User: A proline in a loop of the target, a HIT domain-containing protein from Pseudomonadota, lies against several side chains of my nanobody.

The target is: MPDAFDLDARLASDSHFVADGPLSQLRLIDDTRFPWLVLVPRLAGASEWLDLPGDAQRLLLAEINQAGRLLRASGRCDKINIGALGNIVRQLHVHVVARVEGDSAWPGPVWGWGSMQRFGNEARDARLAELREKLSWERT

The starting nanobody is: EVQLVESGGGQVETGGSLRLSCQASGSISSILAMAWFRQRPGKEREFVATIFTESGVTTYGSSVKGRFTISRDNAKSTVYLQMNSLKPEDTAVYYCYAVLLDSESWGQGTQVTVSS

Predicted complex (target, then binder):
């Protein structure tokens, strides 16, 4: 059997599945404070971007760009913030966050800022539906 | 520009096997990865498997749980999906997909029907 990908339990509990790309799961961070996506490459044991095969690195870049375009299409967005941290959750995941001048963390990063404000079920489902609809229309 | 043509779909009983094929043509040297997606009736399109062109690395969707295998014949520019231990839930249109850095290409799809 080929390598099996298991999503980290903390990523699973703190986010909701949006869609699969050819390399990564695209997930919505369960936080209403910021429009915040994460890409999780489906490669078992992957910890650092730089250790991925070159073709996978290039595909991850394409998926990051797609996530950024999705956020810009989905609401007000003055800047996109992109980061791969991993000090607590070691599984490789890349954050893509839409920022608005004056948002609650502006001009600082959202990582470690305040407390996560989780979606209620109805708001979560509506947000996921919107993201999936716009993702389909942004295919090139 | 890349064109993709799927074949190998059909009807099979639960527990059976099928092998899908996807042949790529056109600007195939720029393809980073080839993949299979599927769309079950009334559901959103769902990832099945990817194989990367240079590294040969593969990744699979959780729903196929070691039942499906993606492989490639570089000489024929063809990617295969071997589907074993098929279940009624695997009934879907299966799409071949090619990823380039700045673009993507989809096949027209091939129907797989798994009967009880």

Numbering runs sequentially along each chain, not by an antibody scheme. What holds them together?

Reply: All structures and binding effects here are computed, not measured. That proline, target P22, meets binder F47, T50, Y97 and V99. Nearby, the binder's CDR2 lies against a target helix bearing D55, A56, R58 and L59.

User: What about L32F, F52W and E104K together? In CDR1, L32 touches target R58; in CDR2, F52 covers target L23, D55, A56 and L59; in CDR3, E104 meets target R139.

Reply: Predicted affinity falls sharply, and no reliable pose emerges. Larger rings may crowd the helix, and lysine may repel target R139, but these effects can't be separated.

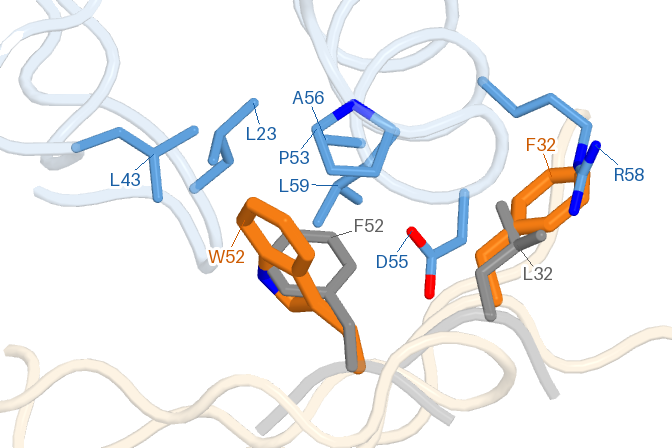
F52W and L32F near target L23, D55, A56, R58 and L59, with old side chains gray, new ones orange and target residues blue. The close-ups each come from a single predicted structure, whose polar contacts are dashed; the discussion ignores those that don't recur across predictions.

User: And S55D, Y97P and S103H? Binder S55 touches target P53 and hydrogen-bonds to target D55. In CDR3, Y97 rests on target P22, while S103 has no stable partner.

Reply: This mutant ranks far lower. The pose moves, the new aspartate keeps only target P53, and neither CDR3 replacement engages. Facing aspartates probably repel, and proline may distort the base of CDR3.

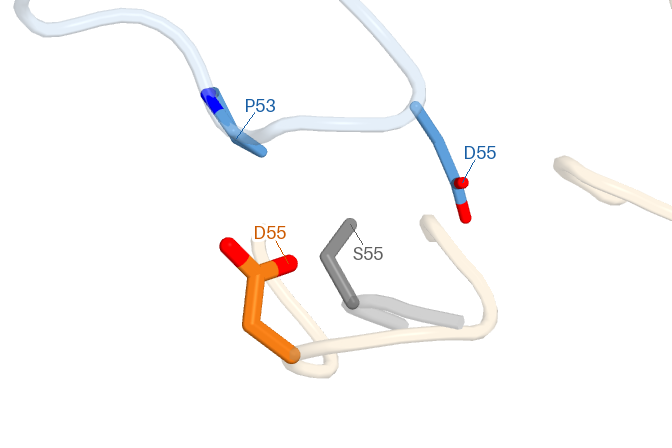
S55D beside target P53 and D55.

User: How do F52H and T58L fare? Binder F52 lies on the helix and target L23, and T58, also in CDR2, grazes target L43.

Reply: The modelled interaction gets weaker. Histidine keeps the helix but loses target L23, and the leucine finds no lasting contact. A polar ring may suit this greasy patch less well, though either edit could be responsible.

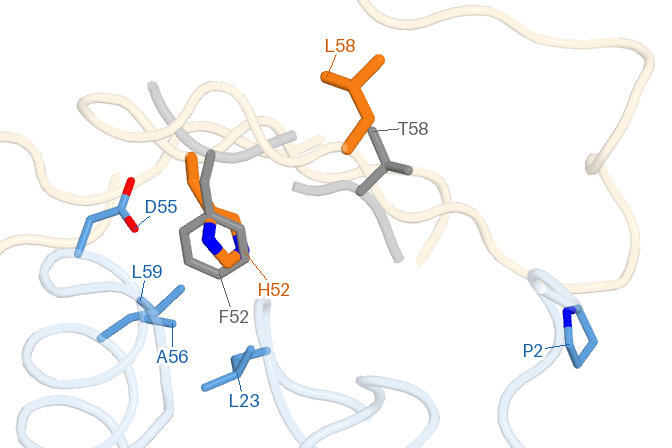
F52H and T58L with target L23, D55, A56 and L59.

User: What does D102L do? This CDR3 aspartate has no regular contact with the target.

Reply: The ranking is essentially unchanged. Leucine makes no steady contact either, which probably explains the indifference.

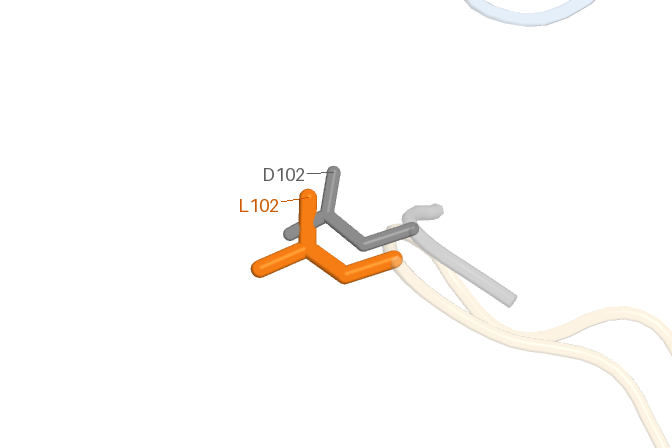
D102L, with no target residue near enough to draw.

User: Consider F52L with V99I. Binder F52 spans target L23 and the helix, and V99 in CDR3 touches target P22 and L59.

Reply: This is a better predicted binder, so both edits carry forward. Binder L52 touches only target D55 and A56, I99 keeps valine's partners, and Y97 slips off target P22. The contacts don't explain the gain, though the nonpolar shapes may fit more comfortably.

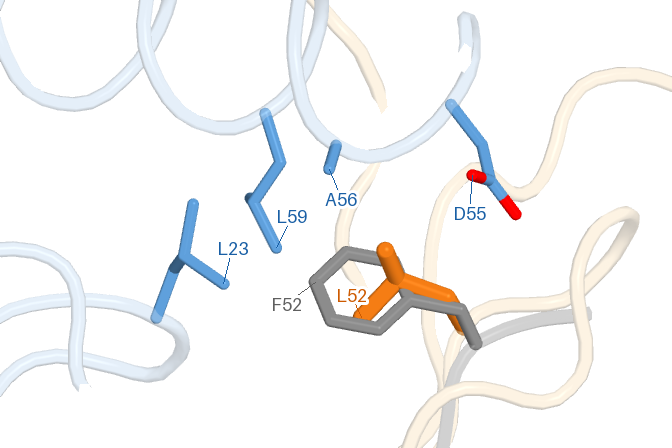
F52L against target L23, D55, A56 and L59.

User: What about G56E? This CDR2 glycine only brushes target D55.

Reply: It ranks level with the best design so far and is not kept. Glutamate stays just as peripheral, perhaps pointing into solvent.

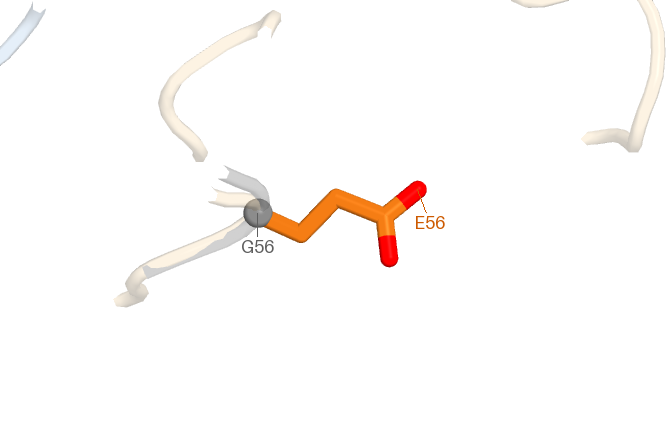
G56E, with no target residue close enough to show.

User: Suppose A33V, L52K and L101I come together. Binder L52 sits on target D55 and A56, A33 in CDR1 skims target L59, and L101 in CDR3 skims target R58.

Reply: The mutant underperforms badly in silico, with no trustworthy pose. Burying lysine's charge against the helix is a plausible cause, but the other edits may contribute.

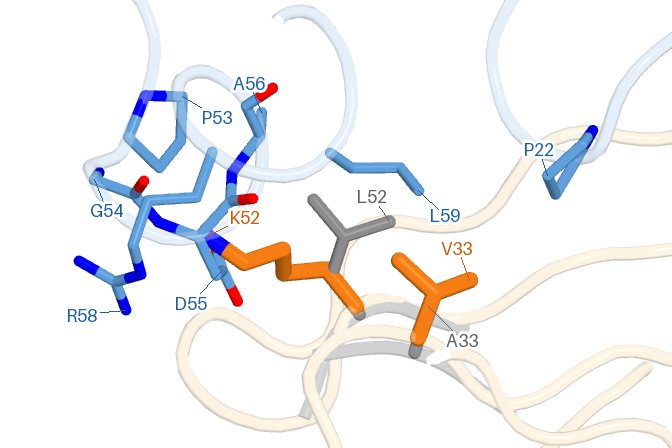
L52K and A33V overlaid on the earlier design's pose, near target D55, A56, R58 and L59.

User: And L101E alone? The leucine hardly reaches target R58.

Reply: Predicted affinity rises, making this the best design so far. Glutamate forms a salt bridge with target R58, the backbones of binder L100 and E101 hydrogen-bond to target R139, and binder L32 and L52 reach target L59. An acid likely complements these arginines.

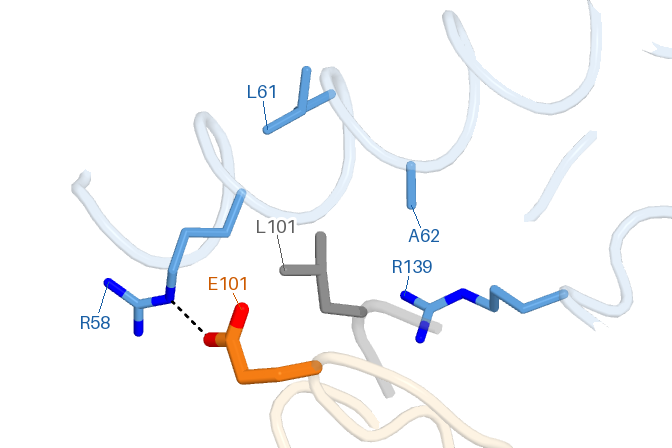
L101E with target R58, L61, A62 and R139.

User: What happens with V57Y? This CDR2 valine lightly touches target L43 and P53.

Reply: Predicted affinity holds steady, so valine stays. Tyrosine rests on target L43 and hydrogen-bonds to target D3 and the R42 backbone. However, the pose shifts, costing binder T59 its bond to that backbone and L32 some helix contacts. Gains and losses may cancel.

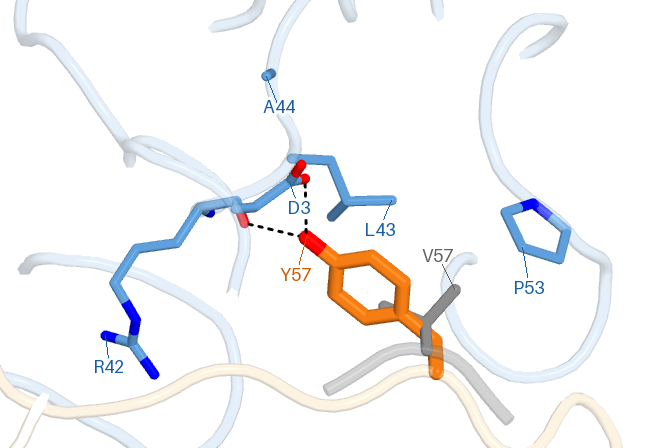
V57Y near target D3, R42, L43 and P53.

User: How about E101W? The glutamate pairs with target R58, and its backbone bonds to target R139.

Reply: That makes a poorer predicted binder. Tryptophan leans on target R58, but the salt bridge and the backbone bonds to target R139 disappear. As with leucine, nonpolar bulk seems a poor substitute for charge.

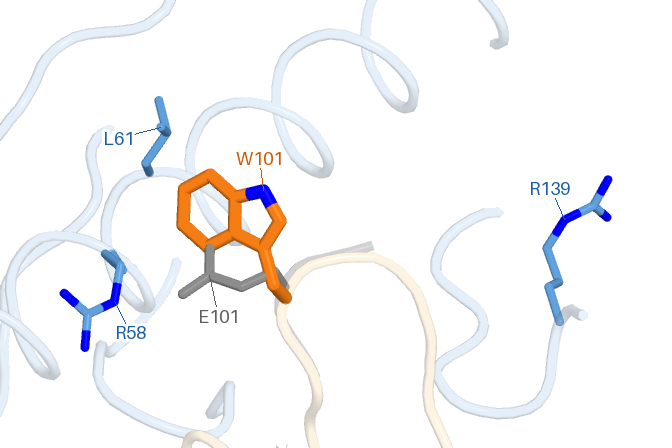
E101W beside target R58, L61 and R139.

User: Take V57I, T59R and L100H. Binder V57 grazes target L43 and P53, T59 in CDR2 hydrogen-bonds to target R42, and the L100 backbone in CDR3 bonds to target R139.

Reply: The mutant outperforms the best design so far in silico, and all three edits are kept. In a shifted pose, binder I57 settles on target P53, while H100 just brushes target A62. Binder R59 forms a salt bridge with target D3, bonds to the R42 backbone and touches target L43. The new charge pair may help, but no edit is isolated.

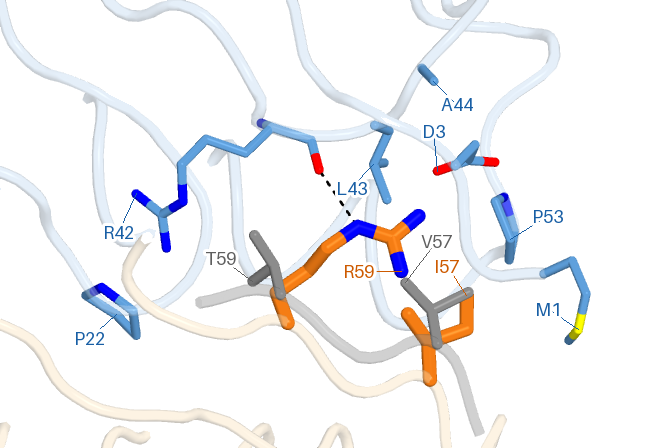
T59R and V57I with target D3, R42, L43 and P53.

User: What of L32V? The leucine lies against target R58.

Reply: It ranks lower. Valine keeps target R58 and adds target L59, so local contacts don't explain the drop. Binder framework residues F37 and R45 lose contacts with target G21, R139 and T140, suggesting a subtle change in seating.

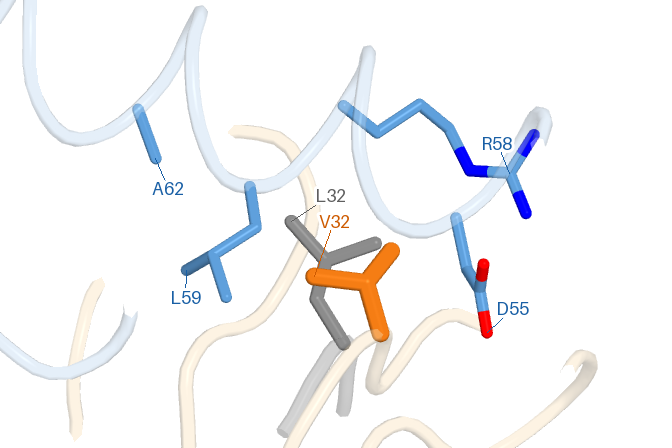
L32V near target D55, R58, L59 and A62.

User: And L32I, L52D and Y97F? Binder L32 touches target R58, and L52 covers target D55, A56 and L59. Binder Y97 now rests on target P22 and hydrogen-bonds to target Q66 and W137.

Reply: Predicted affinity falls steeply, leaving no dependable pose. The new aspartate would face target D55 on a largely nonpolar patch, and phenylalanine lacks tyrosine's bonding hydroxyl. Either could matter, as could the isoleucine.

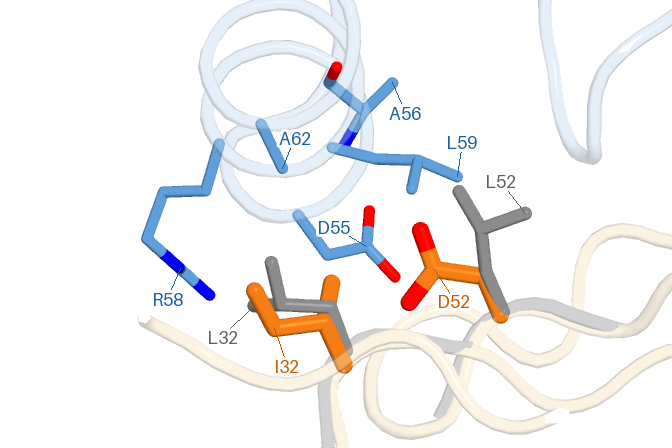
L52D and L32I superimposed on the earlier design's pose, near target D55, A56, R58 and L59.

User: What does E54L do? This CDR2 glutamate forms a salt bridge with target R58, touches target D55 and bonds to it through the binder backbone.

Reply: The modelled interaction gets much weaker. Leucine still touches target D55 but loses both polar links. Since this is a lone edit, those links probably anchor CDR2 to the helix.

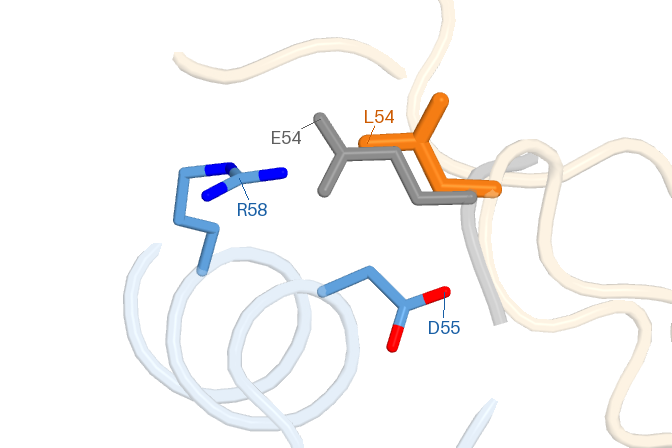
E54L beside target D55 and R58.

User: How does G56K compare? The glycine still scarcely meets target D55.

Reply: Its rank hardly moves, and glycine stays. Lysine forms no salt bridge with that aspartate. Neither charge matters here, consistent with an exposed position.

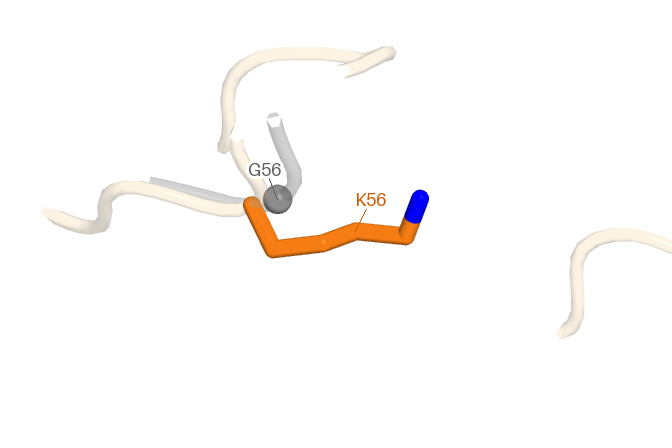
G56K, with no target residue within drawing range.

User: And G56S with Y97S? Binder G56 skirts target D55, while Y97 contacts target P22, Q66 and W137.

Reply: This is a far poorer predicted binder. Binder S56 remains marginal, and S97 loses all of tyrosine's contacts. Because position 56 tolerates larger residues, the missing tyrosine is the likelier cause.

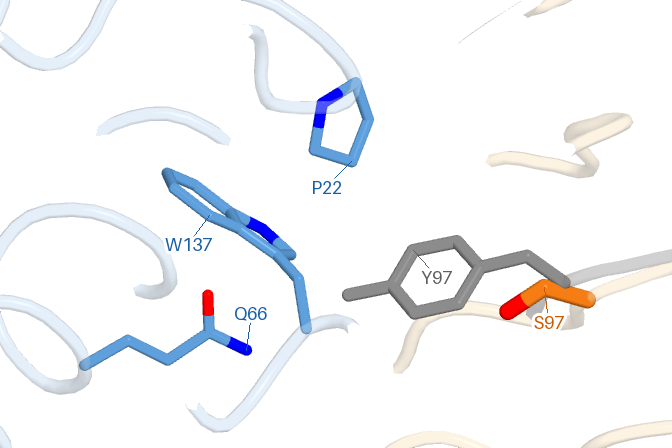
Y97S with target P22, Q66 and W137.

User: Which design comes out best, and what does this target want?

Reply: The best carries F52L, V57I, T59R, V99I, L100H and L101E, and ranks far above the start, with a confidently predicted interface.

Its sequence is: EVQLVESGGGQVETGGSLRLSCQASGSISSILAMAWFRQRPGKEREFVATILTESGITRYGSSVKGRFTISRDNAKSTVYLQMNSLKPEDTAVYYCYAIHEDSESWGQGTQVTVSS

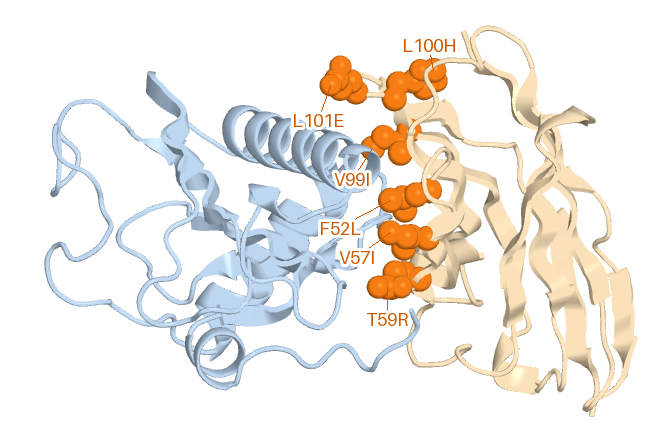
The whole final complex, with the target pale blue, the binder pale orange and side chains that differ from the start as orange spheres.

The predictions favor nonpolar cover for target P22 and the helix around target L59, supplied by binder F47, L52, Y97 and I99. Tyrosine at 97 also offers a hydroxyl to target Q66 and W137, and leucine is preferred to valine at 32. Binder framework residues, including R45 and W106, hold the target's C-terminal tail.

Around that core, they favor complementary polar groups: binder E54 for target R58, binder S55 for target D55, and probably binder R59 for target D3. Glutamate at binder 101 ranks above leucine and tryptophan, although its salt bridge is not among the final pose's steady contacts. Binder positions 56 and 102 appear tolerant.

The clearest thing to avoid is trading binder E54 for a nonpolar residue. Charged, polar or oversized side chains at binder 52, an acid at 55 and replacement of Y97 also look unfavorable, though each appears only alongside other edits.